The starting design is an antibody Fv that sits across a DUF2867 domain-containing protein from Brevundimonas. Its light chain lies mainly against the target's helices, while its heavy chain meets the neighbouring loops and a short piece of strand.

Target sequence: MAAAVELPIALPHPVLPGADWGDRYGVEGVAGPINARQAFENMVANAPRWIGQLMGLRNAVVRLVGLTSAEIGDFPVLSERADEMVIGFDDRHLDFRLMLRVDPQASGLNRVSIATLIERHNLLGRAYLAAITPFHKRIVARMLGGLAR

Starting Fv: VH: EVQLQESGPSLVKPSQTLSLTCSVTGDSITSAYWSWIRKFPGNKLEYMGYINSKGSPYYHPSLKSRISITRDTSKNQYYLQLNSVTTEDTATYYCARSGLDYWGQGTSVTVSS VL: DIVLTQSPATLSVTPGDSVSLSCRASQSVGIFLHWYQQKSHESPRLLIKYASFLESGIPSRFSGSGSGTDFTLSINSVETEDFGMYFCQQSFYWPKTFGGGTKLEIK

Structure prediction before any mutation:
Amino acid sequence: MAAAVELPIALPHPVLPGADWGDRYGVEGVAGPINARQAFENMVANAPRWIGQLMGLRNAVVRLVGLTSAEIGDFPVLSERADEMVIGFDDRHLDFRLMLRVDPQASGLNRVSIATLIERHNLLGRAYLAAITPFHKRIVARMLGGLAR
Amino acid sequence: EVQLQESGPSLVKPSQTLSLTCSVTGDSITSAYWSWIRKFPGNKLEYMGYINSKGSPYYHPSLKSRISITRDTSKNQYYLQLNSVTTEDTATYYCARSGLDYWGQGTSVTVSS
Amino acid sequence: DIVLTQSPATLSVTPGDSVSLSCRASQSVGIFLHWYQQKSHESPRLLIKYASFLESGIPSRFSGSGSGTDFTLSINSVETEDFGMYFCQQSFYWPKTFGGGTKLEIK
């Protein structure tokens, strides 16, 4: 399993022009051919059971600040094409986008990356993001890493 | 403690609109997402849709031509409207917080002439 | 829509027995599979999130396992209060879908 690495991301970003926070993770060496939807589904299929414990713990933490975590299945797909899938929602406290990309590498394999883009609207949105960030980073990195051999 | 309570008619005639209210206490409806679920005779559950914290609704594709989920933040209530009902819409209707961790008691609705 | 197939449809047991309830998804939902209990004349109750995370206040005799397409809810030493319906539910694909349920009943 290759380790996912944090990648640079520039703001403003066209996927969410108002975003004031963003991160990006990528993993290389992903076998193809694979499109963005297949990569996303394979991440889900490859998730180890301990990721569920992290997600449960994340949910417990966010309840302490009076919020309910949204599940991935609650997010509408905003755009989808062969090399890119964007999921997201707009909320009173923050707007959220998750952009998954599949980019070919010189090796003949693919890089799969996930950019997370957030526009925080108020103090509670800032508190929510602060609470979930360490869980988010660990979860995204692990699920991406599961795609590569 | 979050509590949800459904209210509305128990009997609706075919072709009419089913209108239900969910009253929420112990939480603001603008702080979470809120769902409608129904259970048919025979124990089949269907997730009908939800309304997000900004008031935008998302619907089950099979229902989207006749369902409406709305809210009134001043009353801390959200609503289900289901148009053009048939006997196949006979079910127990539940409101629930979107993580499905809190449910109302459920309200039985019969569609019959 | 993702079909969740629960088996068996009915499971008759004596209190003290240990049981396993199965849920199979028509395609992978990863870990986004959740379990609910519904007793007669009550609303559904969330037991387990993300295949294996036991919700607060749920007795430790309940546990969940599996990922992808095959999931199991286990009850170690069934108590009389555990009889009722059990449903699985997936949240990865829209719309969210439920399984058909397993009835746990006293033998």

Residues are numbered sequentially along each chain. Light-chain Phe32 and Phe92 gather around target Val44 and Ile72, and light-chain Lys49 and Lys96 pair with the acidic patch at target Glu71 and Asp74. Heavy-chain CDR-H1 and CDR-H2 reach the target stretch from Phe89 to Arg92. Nothing here was measured: the structures and the effects of the substitutions are all computed predictions. Each candidate is built on, and compared with, the best design so far, called the template.

The first candidate carries heavy-chain Tyr58Leu, in CDR-H2, and the modelled interface improves greatly. The tyrosine rested on target Pro76, whereas the leucine only grazes Asp74. Nearby, heavy-chain Tyr33 leaves target Phe89 for Phe75 and gains a hydrogen bond to Asp91, while heavy-chain Thr30 and Ser53 each lose one. The benefit may come from a smaller side chain letting these loops resettle. Leu58 enters the template.

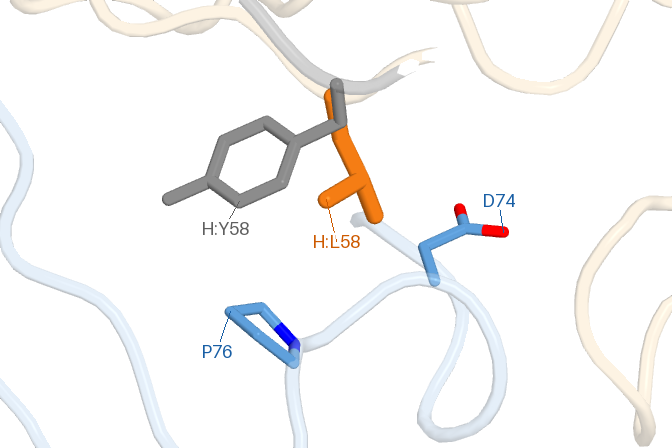
Heavy-chain Tyr58Leu beside target Asp74 and Pro76, with the old side chain gray, the new one orange and target residues blue. Each close-up shows one of several predicted models, with close polar atoms joined by dashes; only those that persist from model to model count as bonds in the text.

With heavy-chain Thr30Leu/Ser98Thr, the modelled interface improves. In CDR-H1, Leu30 keeps the contact with target Arg92 and the backbone hydrogen bond to His93, and its neighbour Ser31 picks up target Leu67. In CDR-H3, Thr98 merely brushes target Asp74. Neither substitution can be credited alone, and both go forward.

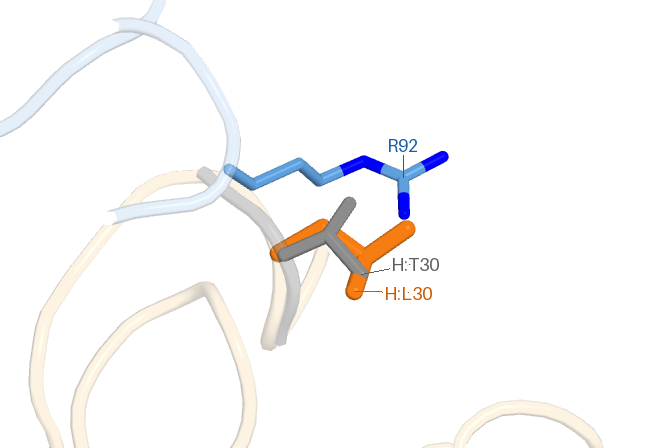
Heavy-chain Thr30Leu next to target Arg92.

Heavy-chain Leu30Arg makes the modelled interface deteriorate. The arginine still lies against target Arg92, but now two positive charges are close together, and repulsion is the likely cost. The backbone bond to target His93 disappears, as do heavy-chain Ser31's contacts with target Leu67 and Thr68.

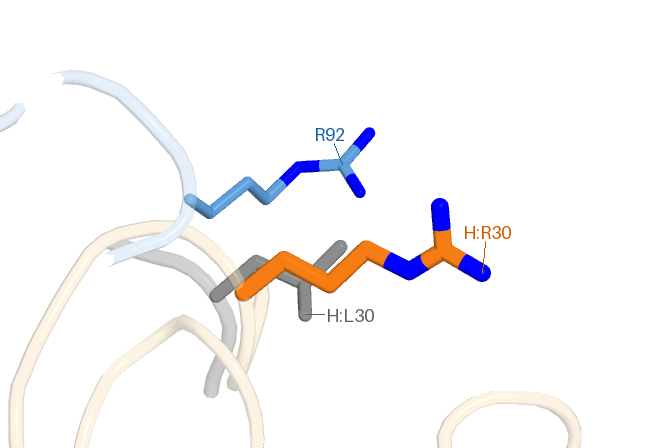
Heavy-chain Leu30Arg with target Arg92.

Next is heavy-chain Tyr33Phe, in CDR-H1, where the modelled interface deteriorates. The tyrosine touched target Ala70, Phe75 and Asp91 and hydrogen-bonded to the last. Phenylalanine keeps Ala70 but shifts to Phe89. The hydroxyl probably holds the ring in position, and a new bond from heavy-chain Ser53 to target Asp91 does not appear to compensate.

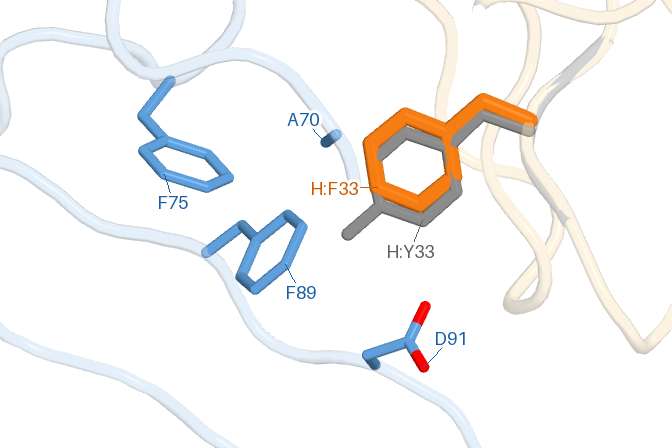
Heavy-chain Tyr33Phe among target Ala70, Phe75, Phe89 and Asp91.

In CDR-L3, light-chain Phe92Gln causes a large deterioration of the modelled interface. The phenyl ring covered target Phe40, Glu41, Val44 and Ile72, a mostly hydrophobic helical patch that a polar amide would plausibly suit poorly. The candidate cannot be placed reliably on the target, so its own contacts are unknown.

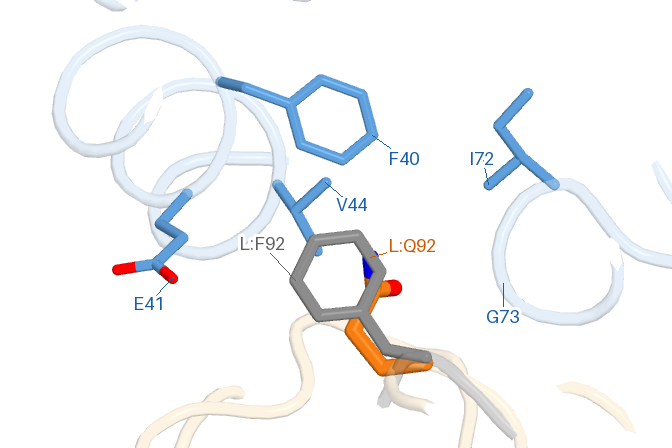
Light-chain Phe92Gln overlaid on the template's pose, near target Phe40, Glu41, Val44 and Ile72.

Light-chain Phe92Ser also makes the modelled interface deteriorate sharply, again leaving no dependable binding geometry. Two polar replacements of different lengths now fare alike, which suggests that this patch needs a large nonpolar surface against it.

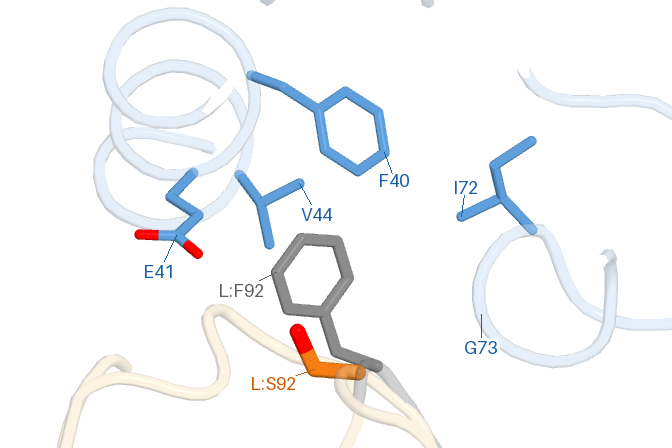
Light-chain Phe92Ser overlaid on the template's pose, facing target Phe40, Glu41, Val44 and Ile72.

For heavy-chain Leu30Thr/light-chain Phe53Arg, the modelled interface deteriorates severely. The first restores the original residue beside target Arg92, and the second replaces a CDR-L2 ring that lay on target Gln53 and Gly56. The resulting pose is too uncertain to interpret, and this candidate cannot separate the two effects.

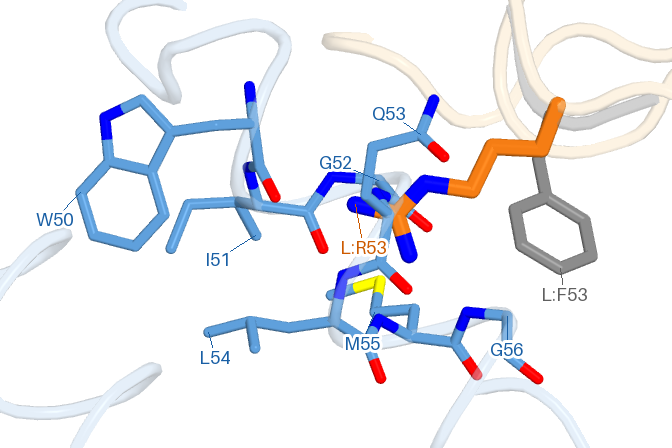
Light-chain Phe53Arg overlaid on the template's pose, along target Trp50 to Gly56.

Heavy-chain Tyr33Lys brings a steep deterioration in the modelled interface. One might expect lysine to pair with target Asp91, but no trustworthy pose emerges. A flexible, charged chain presumably cannot replace the ring's packing against target Ala70 and Phe75.

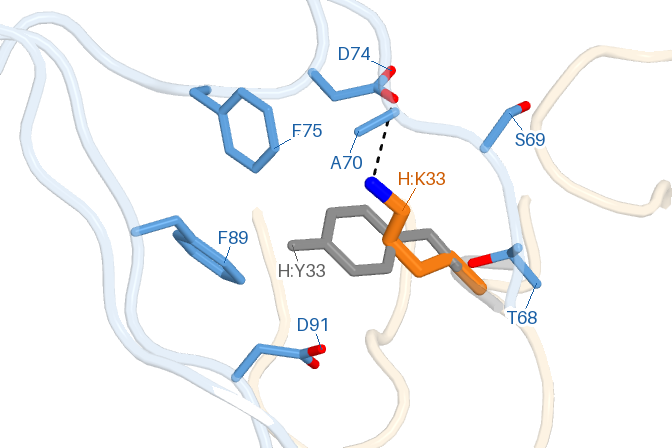
Heavy-chain Tyr33Lys with target Ala70, Asp74, Phe75, Phe89 and Asp91.

When the substitution is heavy-chain Tyr33Gly, the modelled interface again deteriorates greatly. Glycine makes no lasting contact, heavy-chain Ser31 loses target Leu67 and Thr68, and heavy-chain Tyr50 loses Phe89. Together, the three replacements suggest that both the ring and the hydroxyl of Tyr33 matter.

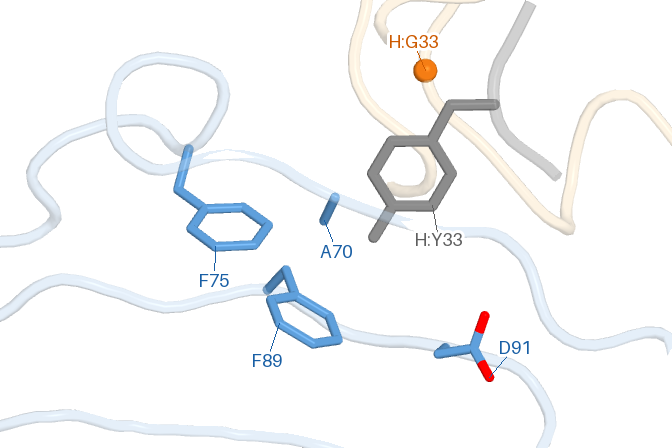
Heavy-chain Tyr33Gly opposite target Ala70, Phe75, Phe89 and Asp91.

Heavy-chain Ser56Gly, in CDR-H2, leads the modelled interface to deteriorate. Serine leaned on target Phe89, which glycine hardly reaches. The missing packing, perhaps with added loop flexibility, could account for the result.

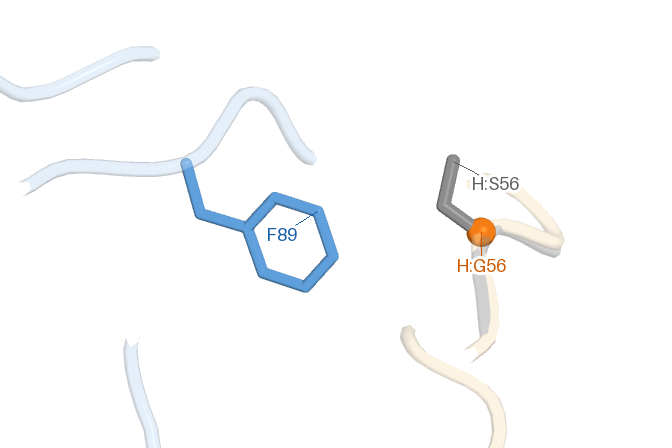
Heavy-chain Ser56Gly beside target Phe89.

With light-chain Gly30Ser, in CDR-L1, the modelled interface deteriorates. Glycine only skimmed target Val44 and Ala45, while serine hydrogen-bonds to both backbones and rests on Ala45. Heavy-chain Ser31 loses target Leu67, but the local contacts look like gains and do not explain the outcome.

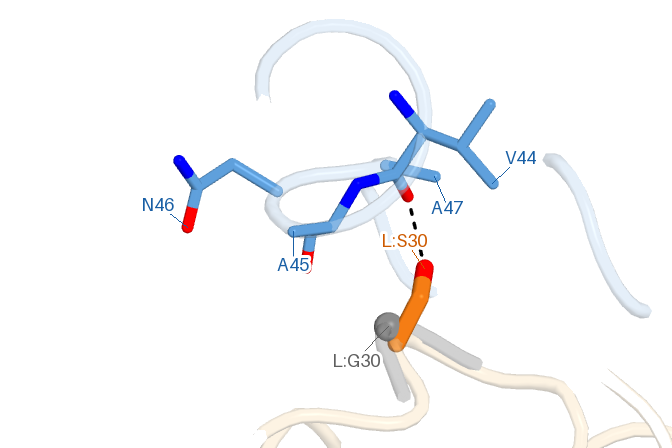
Light-chain Gly30Ser against target Val44, Ala45, Asn46 and Ala47.

The CDR-H2 pair heavy-chain Tyr50Met/Asn52Tyr makes the modelled interface deteriorate markedly. Met50 still touches target Asp74 but gives up the hydrogen bond to its backbone and the contact with Phe89. Tyr52 takes over that bond and reaches target Pro76, abandoning the asparagine's contacts with Phe89 and the Asp90 backbone. CDR-H1 also loses backbone bonds. The pair seems to loosen the hold on the target's strand, though each substitution's share is unknown.

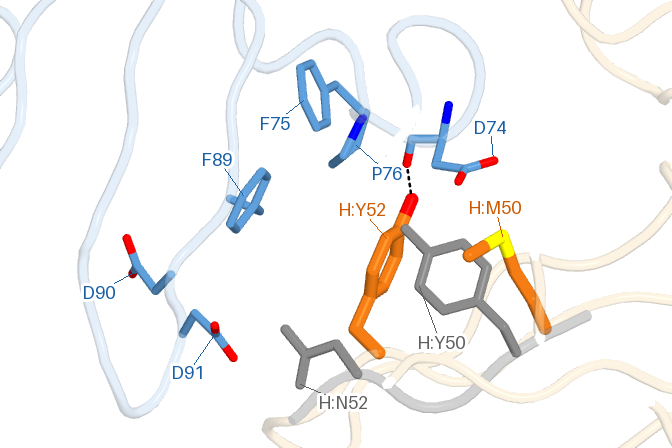
Heavy-chain Tyr50Met/Asn52Tyr with target Asp74 to Pro76 and Phe89 to Asp91.

On making the reversion heavy-chain Leu58Tyr, the modelled interface deteriorates strongly. In the current template leucine touches target Pro76, and so does the restored tyrosine. The difference lies nearby: heavy-chain Tyr33 loses packing with target Phe75 and Asp91, and heavy-chain Tyr50 with Phe89. This supports the idea that Leu58 acts through its neighbours.

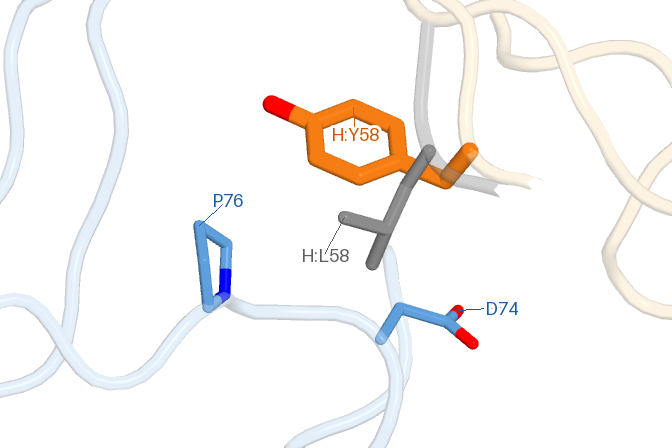
Heavy-chain Leu58Tyr near target Asp74 and Pro76.

Light-chain Ile31Leu/Phe53Arg leaves the modelled interface essentially unchanged. In CDR-L1, Leu31 adds target Ala47 and Arg49 to the existing Ile51 contact. Arg53 keeps the packing against target Gln53 and Gly56 and hydrogen-bonds to that glutamine, while light-chain Ser52 loses its own bond to it. Arginine can therefore be accommodated in this setting, but the template stays as it is.

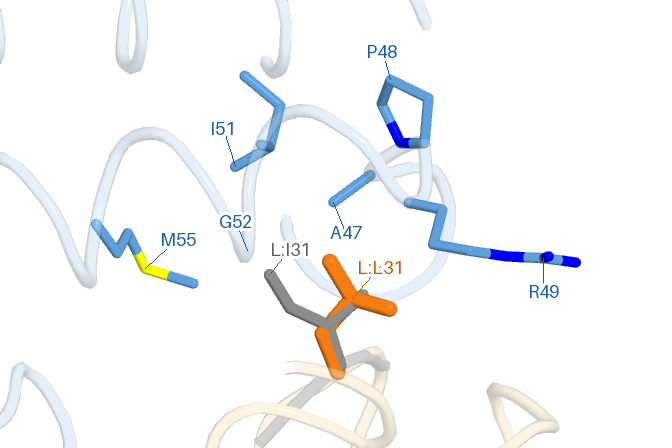
Light-chain Ile31Leu, from the paired substitution, with target Ala47, Arg49, Ile51 and Met55.

After light-chain Gly30Ala, the modelled interface deteriorates. The methyl group presses on target Val44 and Ala45, and heavy-chain Ser31 again loses target Leu67. Since serine and alanine both add local contact yet do worse, the loop may need glycine's backbone freedom or the close approach it allows.

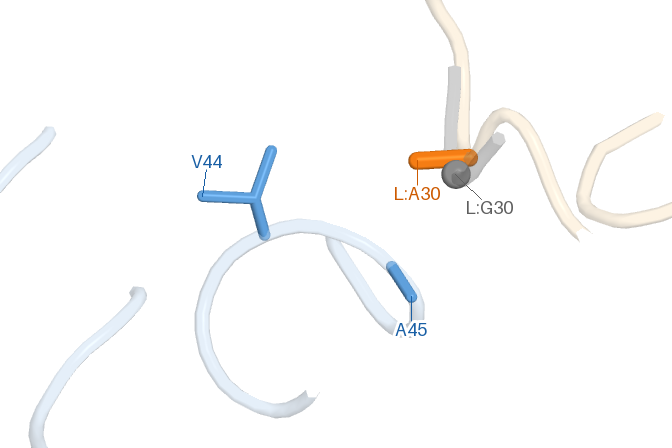
Light-chain Gly30Ala next to target Val44 and Ala45.

With light-chain Ile31Leu alone, the modelled interface improves. Where isoleucine touched only target Ile51, leucine also reaches Ala47, Arg49 and Met55, and the retained light-chain Phe53 gains Leu57. Branching farther from the backbone seems to fit this helical surface better, and the comparison with the paired candidate suggests that Arg53 cancelled the benefit. Heavy-chain Ser31 loses target Leu67 here too, so that loss alone is a weak explanation for earlier setbacks. Leu31 joins the template.

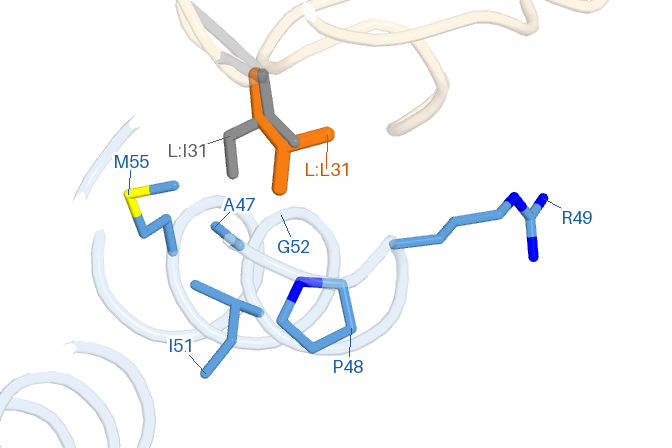
Light-chain Ile31Leu on its own, among target Ala47, Arg49, Ile51 and Met55.

The best design overall combines heavy-chain Thr30Leu/Tyr58Leu/Ser98Thr with light-chain Ile31Leu. Its interface is confidently predicted and greatly improved over the modelled starting one.

Final Fv: VH: EVQLQESGPSLVKPSQTLSLTCSVTGDSILSAYWSWIRKFPGNKLEYMGYINSKGSPLYHPSLKSRISITRDTSKNQYYLQLNSVTTEDTATYYCARTGLDYWGQGTSVTVSS VL: DIVLTQSPATLSVTPGDSVSLSCRASQSVGLFLHWYQQKSHESPRLLIKYASFLESGIPSRFSGSGSGTDFTLSINSVETEDFGMYFCQQSFYWPKTFGGGTKLEIK

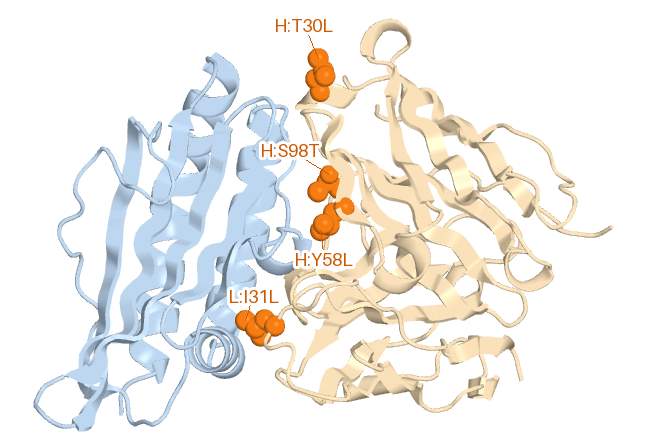
The whole final complex, with the target pale blue, the binder pale orange and the side chains that differ from the start as orange spheres.

Against this target's helices, the predictions favor well-shaped nonpolar side chains: light-chain Phe92 on target Phe40 and Val44, light-chain Leu31 by target Ile51 and Met55, and probably phenylalanine over arginine at light-chain position 53. Light-chain position 30 does best as glycine. Salt bridges to target Arg63, Glu71 and Asp74 persist in the final design, although no candidate tests them.

Against the loops and strand, the predictions favor heavy-chain Tyr33, with its ring on target Ala70 and Phe75 and its hydroxyl on Asp91. They also favor keeping heavy-chain Ser56 and the Tyr50 and Asn52 pair around target Phe89, with leucine at heavy-chain position 58 and heavy-chain Leu30 and Thr98 taken together. They argue against polar replacements for light-chain Phe92, a positive charge at heavy-chain position 30 beside target Arg92, and a bulky tyrosine at heavy-chain position 58.